# Mutating a minibinder against a clostridial ESAT-6-like protein

The surface this binder covers on its target, an ESAT-6-like protein from Clostridium, is long and mostly helical. Leucines, phenylalanines and other hydrophobic side chains lie among charged and polar ones, and a loop near the N terminus adds to the site.

Target sequence: MASSKITITPQELTNSAGKFKRGSQTTAQLLSSLRSEVQRLESTWQGASQSAFFQKFDQLKKPLDEFVTVLDEINQQLTGVAKAMQDADNQIASKLR

The binder is a 71-residue miniprotein with two helices.

Starting sequence: MREIMEKIKEFAKELLSAAQDLTREFKDLLDDIEDKDSGDDGDVDVIGKLIDKLDDLLDANAAFVTLLEES

Predicted complex (target, then binder):
């Protein structure tokens, strides 16, 4: 514990949520690059003798695509929590006037 | 071919590292949120399911990296 109060502000939560949006974008770029290289490997490796490798890669495509989607969902969920915290703070400030 | 495989290994390792870092960041952030709101079970349940899905996807990423290293 570096602080006597462990309260996260809506602004800090929004900033942290942004990391997941950028993470989703970076992951999507990495996946696109990975697919391109695997496709180059497939065309260079003319024939079906390597089919076990490409079958395994095909099985992993969907989980990898879902990772990008999950990061986007995390950004949306955290942004929603930050908005709810901000709305509660505004209600408190309104009552103190 | 070897050049292509090395690029594939590099991309897969970067993907795994990013997935691990982001999963850890999310778990840490969730702990900070839950300390502030112990009575909100609905939002926590949705977030917990996302963590489980991230862990499953990390396992898939690690399996792919292992496959590449065995090639």
């Amino acid at each position: 514990m570096a602080s006597s109060k462990i309260t996260i502000t809506p602004q800090e939560l929004t900033n942290s949520a942004g990391k997941f949006k950028r993470g989703s974008q970076t992951t999507a770029q990495l996946l696109s690059s990975l697919r391109s290289e695997v496709q180059r490997l497939e065309s260079t490796w003319q024939g079906a003798s390597q089919s076990a490798f490409f079958q395994k890669f095909d099985q992993l495509k969907k989980p990898l695509d879902e990772f990008v989607t999950v990061l986007d969902e995390i950004n949306q969920q955290l942004t929603g929590v930050a908005k709810a915290m901000q709305d509660a703070d505004n209600q408190i400030a309104s009552k103190l006037r | 071919m070897r050049e292509i495989m090395e690029k594939i290994k590099e991309f897969a390792k970067e993907l795994l590292s990013a997935a691990q870092d982001l999963t850890r960041e999310f778990k840490d952030l969730l702990d900070d949120i839950e300390d502030k709101d112990s009575g909100d079970d609905g939002d926590v349940d949705v977030i917990g399911k996302l963590i489980d899905k991230l862990d499953d996807l990390l396992d898939a990423n690690a399996a792919f990296v292992t496959l590449l290293e065995e090639s």

All structures here are computed models, and the binding outcomes are predictions drawn from them, not measurements. Each candidate introduces one or two mutations into the working design, meaning the best binder so far, and is compared with it.

## Alanine 60 to leucine

Changing alanine 60 to leucine, in the binder's second helix, gives a candidate that ranks lower. Leucine offers more hydrophobic surface, but neither this candidate nor the starting design can be placed reliably on the target, so contacts cannot explain the result. The starting sequence remains the working design.

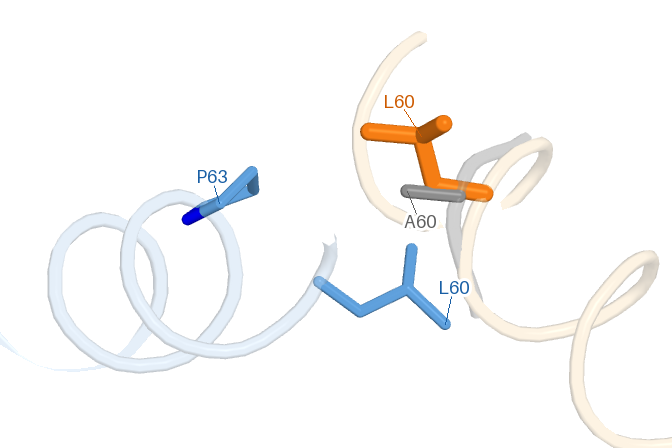
Alanine 60 to leucine is shown with the old side chain in gray, the new one in orange, and target residues Leu60 and Pro63 in blue. These views use one predicted model apiece and draw its polar contacts as dashes; the text follows the consensus of the predictions, so the two can differ.

## Alanine 18 to isoleucine and leucine 57 to threonine

Together, alanine 18 to isoleucine in the first helix and leucine 57 to threonine in the second are predicted to stabilize the complex greatly. The binder now adopts a well-defined position, with both new side chains resting against the target's Phe67.

Isoleucine adds hydrophobic bulk to one helix while threonine trims it from the other, which may let the pair fit around that aromatic ring. Neither can be credited alone, and both enter the working design.

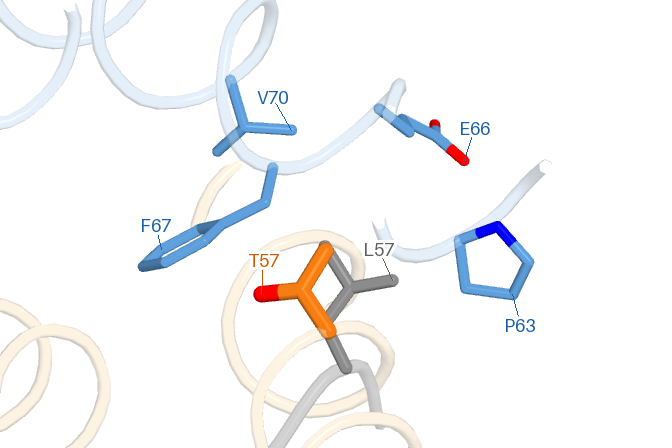
Leucine 57 to threonine appears beside target residues Pro63, Glu66, Phe67 and Val70.

## Leucine 54 to alanine

Shortening leucine 54 to alanine, in the second helix, is predicted to be deleterious. The leucine spans the target's Phe67, Val70 and Ile74, whereas alanine reaches only Phe67. Contacts shift elsewhere too: binder Phe64 gains target Phe53, for example, but binder Ile18 leaves target Phe67.

A methyl group is probably too small to cover this hydrophobic patch. Leucine stays.

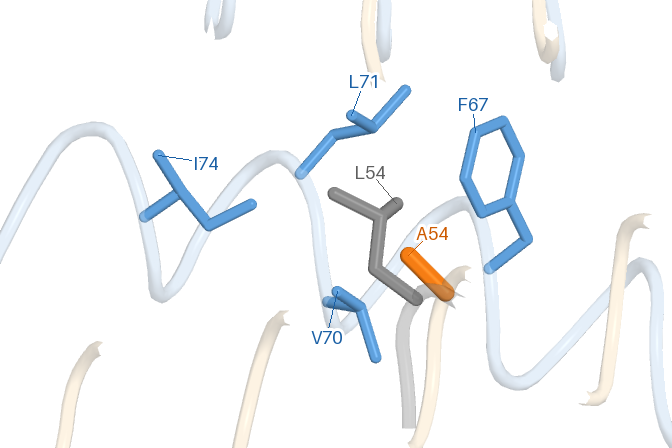
Leucine 54 to alanine is drawn with target residues Phe67, Val70, Leu71 and Ile74.

## Glutamate 25 to tryptophan and leucine 54 to valine

With glutamate 25 changed to tryptophan in the first helix and leucine 54 to valine in the second, the candidate ranks far lower. Its placement on the target becomes uncertain.

In the working design, binder Glu25 forms a salt bridge with target Lys19 and lies against target Phe20. Tryptophan cannot supply that negative charge, and valine has less reach than leucine. Either change could be responsible, and both are dropped.

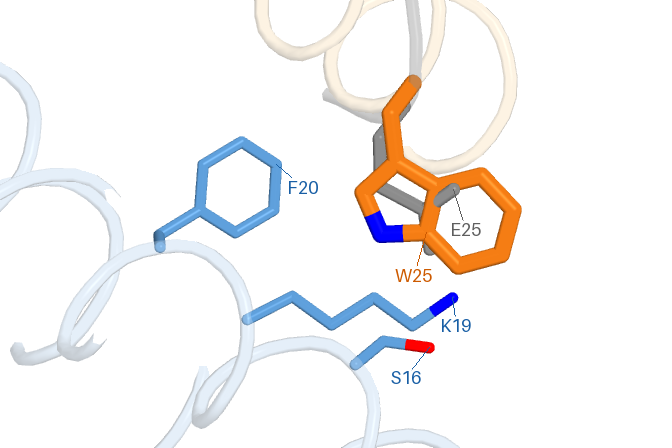
Glutamate 25 to tryptophan is shown near target residues Ser16, Lys19 and Phe20.

## Isoleucine 4 to glycine

Mutating isoleucine 4 to glycine, early in the first helix, is predicted to destabilize the complex. Isoleucine sits against the target's Glu37, Arg40 and Leu41, while glycine only grazes Glu37. The binder's Met1 and Met5 also lose target Leu41, and its Phe11 loses target Leu30.

Glycine has no side chain and favors helices poorly, so this whole end of the helix may loosen. The working design keeps isoleucine.

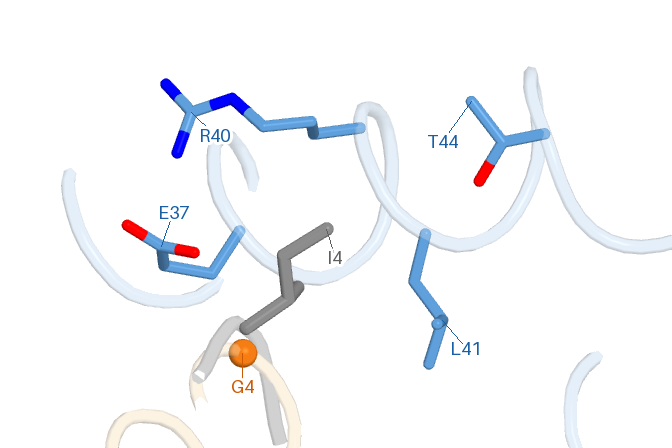
Isoleucine 4 to glycine appears with target residues Glu37, Arg40, Leu41 and Thr44.

## Threonine 57 to histidine

The candidate carrying threonine 57 to histidine ranks lower. From the second helix, histidine keeps threonine's contact with target Phe67, adds the target's Pro63 and Glu66, and hydrogen bonds to the Pro63 backbone.

Elsewhere, however, binder Met5, Ile18 and Val46 separate from target Leu41, Phe67 and Gln77, respectively. The larger ring may gain local contacts at the expense of the overall fit. Threonine is retained.

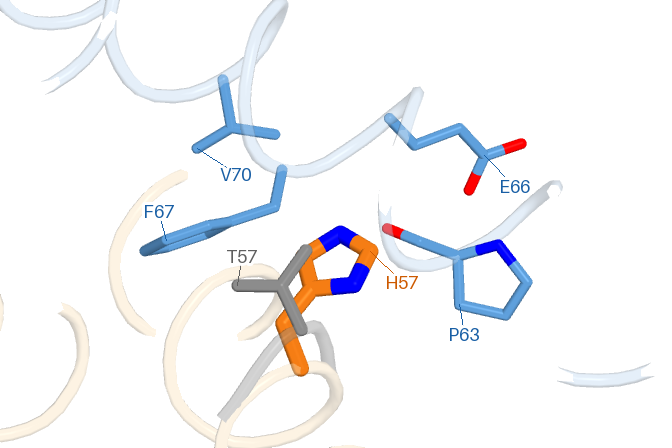
Threonine 57 to histidine is drawn beside target residues Pro63, Glu66, Phe67 and Val70.

## Glutamate 25 to arginine and phenylalanine 64 to tyrosine

Pairing glutamate 25 to arginine with phenylalanine 64 to tyrosine is predicted to be strongly deleterious. No dependable arrangement of the complex emerges, leaving only the old contacts as clues.

Arginine puts a positive charge where glutamate pairs with target Lys19. On the second helix, binder Phe64 nestles among the target's Leu34, Phe57 and Leu60, where a tyrosine hydroxyl could be costly to bury. The two effects cannot be separated, and neither mutation is kept.

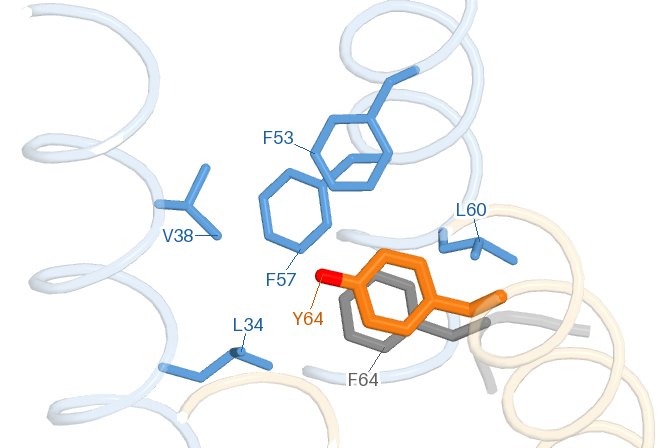
Phenylalanine 64 to tyrosine, laid onto the earlier design's pose, is shown with target residues Leu34, Val38, Phe53, Phe57 and Leu60.

## Lysine 7 to tyrosine and alanine 19 to methionine

Two first-helix mutations, lysine 7 to tyrosine and alanine 19 to methionine, are predicted to destabilize the complex severely. The modeled binder no longer settles into a clear position.

Binder Lys7 touches target Glu37 but also lies near the like charge of target Arg40, so replacing it could remove both attraction and repulsion. Binder Ala19 sits directly against target Phe67, where methionine may not fit. The cause remains open, and the working design is unchanged.

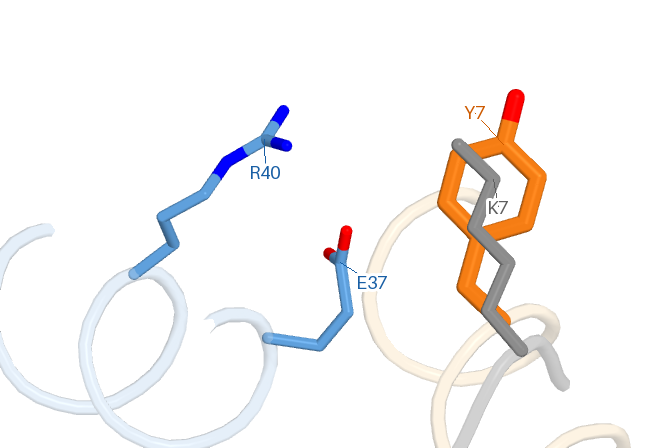
Lysine 7 to tyrosine appears next to target residues Glu37 and Arg40.

## Leucine 50 to tyrosine

Leucine 50 to tyrosine, in the second helix, ranks lower than the working design. Tyrosine preserves leucine's contacts with the target's Glu73, Ile74 and Gln77 and adds a hydrogen bond to Glu73. Meanwhile, binder Lys53 loses its salt bridge to that same glutamate, and binder Val46 loses target Gln77.

The new hydrogen bond apparently does not repay these losses, so leucine remains.

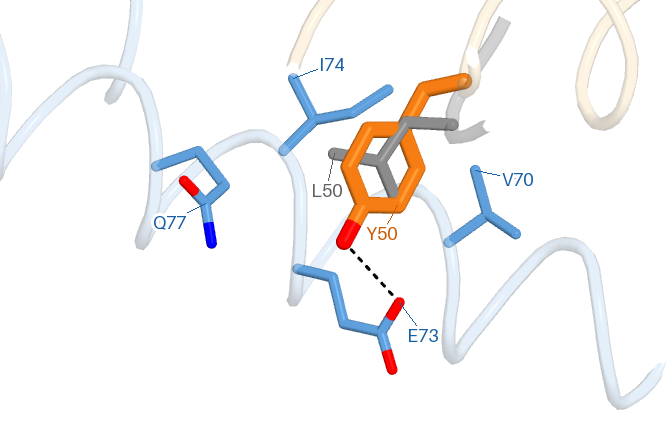
Leucine 50 to tyrosine is shown among target residues Val70, Glu73, Ile74 and Gln77.

## Aspartate 32 to arginine

Late in the first helix, aspartate 32 to arginine is predicted to be highly beneficial. Aspartate only leans on target Ile8. Arginine keeps that contact, forms a salt bridge with target Glu12, and makes hydrogen bonds with target Thr7 that involve the backbone of each residue. Binder Ile18 also picks up target Thr26.

A long, positive side chain probably suits this spot because it can both pair with the glutamate and engage the target's N-terminal loop. Arginine joins the working design.

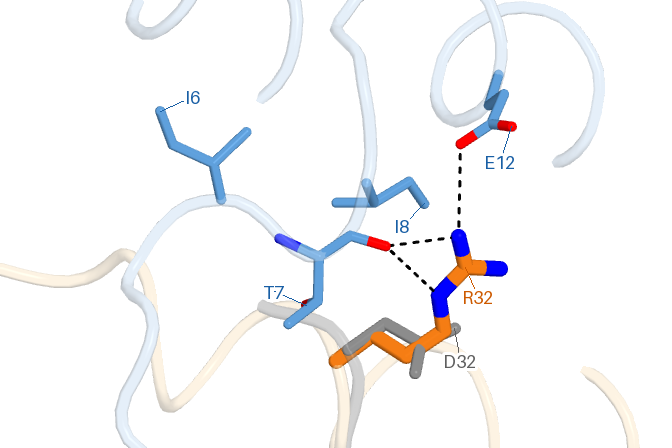
Aspartate 32 to arginine is drawn with target residues Ile6, Thr7, Ile8 and Glu12.

## Isoleucine 8 to methionine and phenylalanine 11 to tyrosine

Combining isoleucine 8 to methionine with phenylalanine 11 to tyrosine, both in the first helix, yields a candidate that ranks higher. Methionine retains the target's Glu37, Val38 and Leu41 and extends to Leu34. Tyrosine holds the target's Leu30 and Ser33 but gives up Leu34 and Glu37. On the second helix, binder Ala63 and Leu67 gain target Leu60 and Phe57, respectively, although binder Leu29 on the first loses target Phe20.

Flexible methionine may fill the hydrophobic surface better, while tyrosine may suit its polar edge. Their separate contributions are unknown, and both are carried forward.

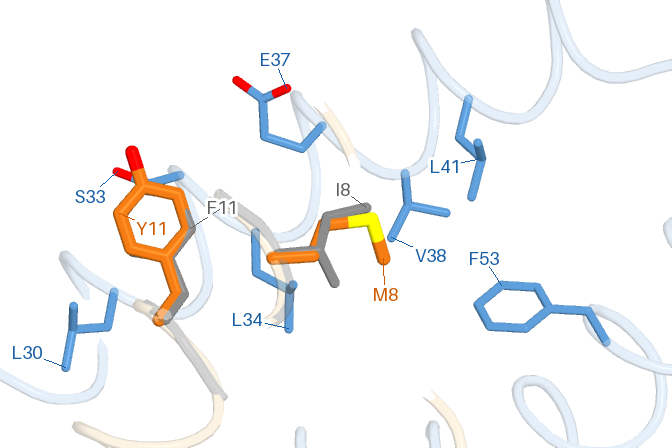
Isoleucine 8 to methionine and phenylalanine 11 to tyrosine appear with target residues including Leu30, Ser33, Leu34, Glu37, Val38 and Leu41.

## Isoleucine 33 to leucine and phenylalanine 64 to tryptophan

Isoleucine 33 to leucine in the first helix, together with phenylalanine 64 to tryptophan in the second, is predicted to destabilize the complex. Both positions keep their target partners: Leu13 for position 33, and Leu34, Phe57, Leu60 and Leu64 for position 64.

Changes elsewhere are mixed, with target Phe67, for instance, gaining binder Leu54 but losing binder Leu15. The contacts offer no clear explanation, and the pair is set aside.

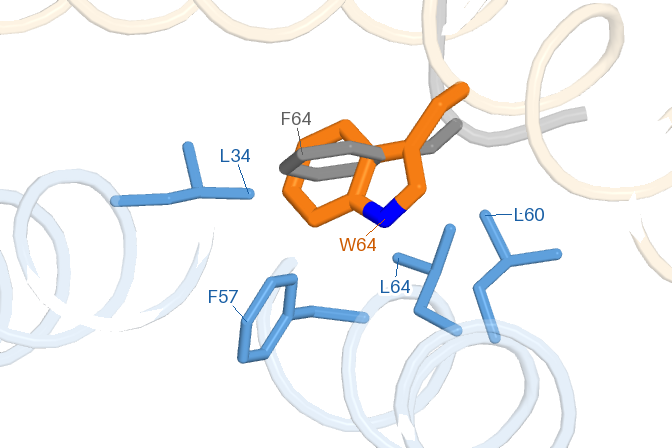
Phenylalanine 64 to tryptophan is shown against target residues Leu34, Phe57, Leu60 and Leu64.

## Phenylalanine 64 to tryptophan

On its own, phenylalanine 64 to tryptophan also ranks lower. The larger ring touches the same target residues, and binder Met8 gains target Phe53. However, binder Leu15, Glu25 and Val46 lose their packing against target Phe67, Lys19 and Gln77, respectively.

The extra bulk may nudge the binder out of place, which could also account for the previous candidate's result. Phenylalanine stays.

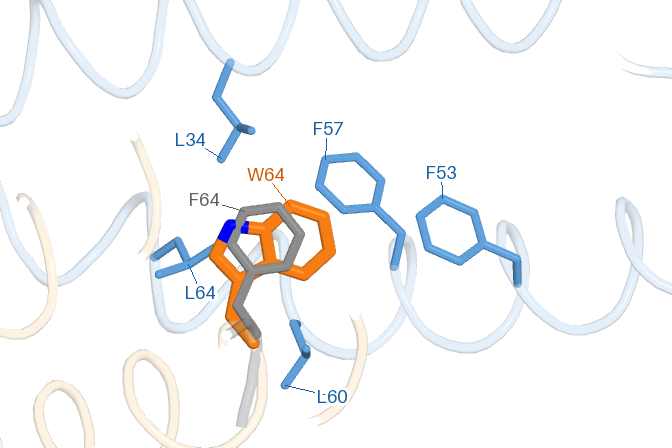
Phenylalanine 64 to tryptophan is drawn with target residues Leu34, Phe53, Phe57, Leu60 and Leu64.

## Leucine 50 to glutamine and leucine 67 to glutamate

In the second helix, leucine 50 to glutamine plus leucine 67 to glutamate is predicted to be deleterious. Glutamine hydrogen bonds to the target's Glu73 and Gln77 but keeps close packing only with Ile74. Glutamate forms a salt bridge with the target's Lys56 while abandoning Phe53 and Phe57. Among other shifts, binder Leu15 loses target Leu31 and Phe67.

Both mutations trade hydrophobic coverage for polar bonds, probably a poor exchange because polar groups already interact well with water. Neither is isolated here, and neither is adopted.

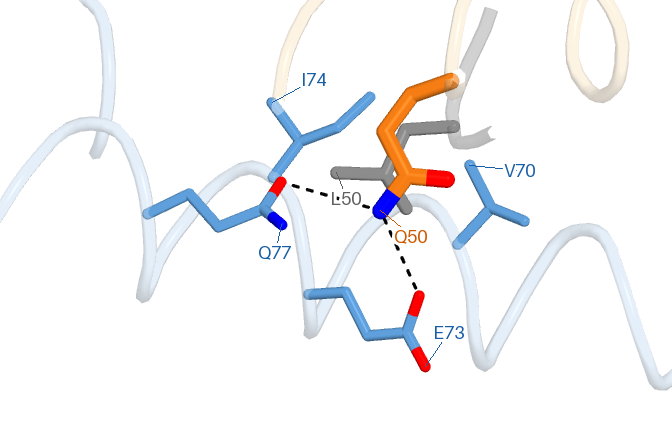
Leucine 50 to glutamine appears beside target residues Val70, Glu73, Ile74 and Gln77.

## Methionine 1 to tryptophan and leucine 29 to tyrosine

Changing methionine 1 to tryptophan at the binder's N terminus and leucine 29 to tyrosine in its first helix makes the candidate rank much lower. Tryptophan keeps target Leu41 but loses methionine's contact with target Trp45. Tyrosine leaves target Ser16 for the target's Ile8, Leu13 and Leu78. Binder Lys7, Met8 and Leu15 come away from target Glu37, Leu41 and Leu31, respectively.

One or both rings may disturb how the first helix lies. The working design stands.

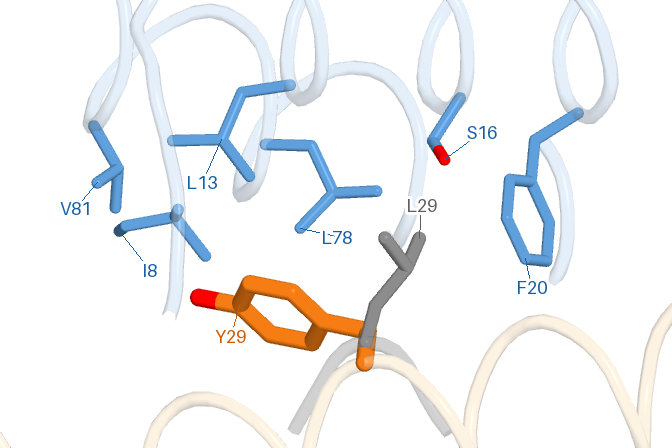
Leucine 29 to tyrosine is shown with target residues Ile8, Leu13, Ser16, Phe20, Leu78 and Val81.

## Isoleucine 33 to leucine and lysine 36 to arginine

Isoleucine 33 to leucine with lysine 36 to arginine, at the end of the first helix, is predicted to be roughly neutral. Lysine has no consistent target partner, whereas arginine meets the target's Thr7 and Met85, hydrogen bonds to its Ile8 backbone and forms a salt bridge with its Asp89. Leucine replaces isoleucine's firm contact on target Leu13 with glancing contacts there and nearby.

A gain and a loss may cancel, or both may matter little. Neither mutation is carried forward.

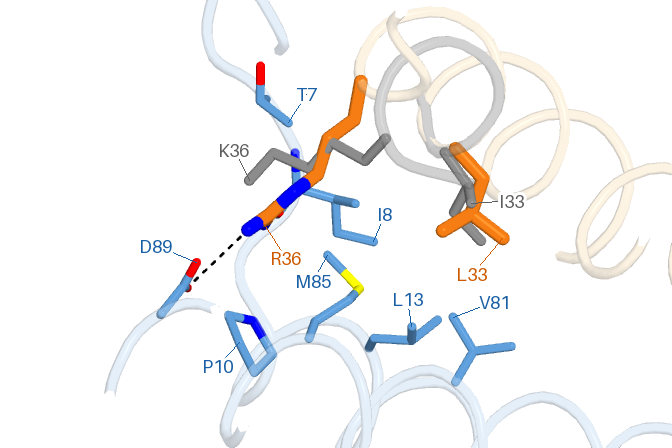
Lysine 36 to arginine and isoleucine 33 to leucine are drawn with target residues including Thr7, Ile8, Leu13, Met85 and Asp89.

## What the predictions favor

The best design overall combines isoleucine 8 to methionine, phenylalanine 11 to tyrosine, alanine 18 to isoleucine, aspartate 32 to arginine and leucine 57 to threonine. It ranks far higher than the start, and its interface is predicted with confidence.

Final sequence: MREIMEKMKEYAKELLSIAQDLTREFKDLLDRIEDKDSGDDGDVDVIGKLIDKLDDTLDANAAFVTLLEES

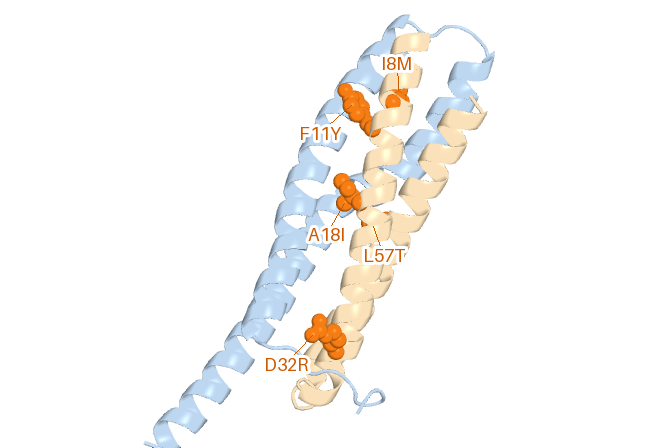
The whole final complex shows the target in pale blue and the binder in pale orange, with side chains that differ from the start as orange spheres.

The predictions favor a long hydrophobic face with closely fitted side chains. Centrally, binder Leu15, Ala19 and the compact Thr57 surround target Phe67, while binder Ile18 rests on target Thr26. Leucines at binder positions 50 and 54 cover the patch around target Ile74. At one end, binder Ile4 and Met8 cover target Leu41, binder Tyr11 lies over target Leu30, and binder Phe64 and Leu67 meet target Phe57.

Around that face, the models favor complementary charges. The clearest case is binder Arg32 with target Glu12. Binder Glu25 with target Lys19, and binder Lys53 with target Glu73, have less direct support.

The predictions disfavor stripping back the side chains at binder positions 4 and 54, and enlarging those at 50, 57 and 64. Paired mutations also suggest caution about replacing binder Glu25, adding bulk at 1, 19 or 29, or putting polar groups at 50, 64 or 67. On this target, an added hydrogen bond or salt bridge is most likely to help predicted binding when the existing packing survives.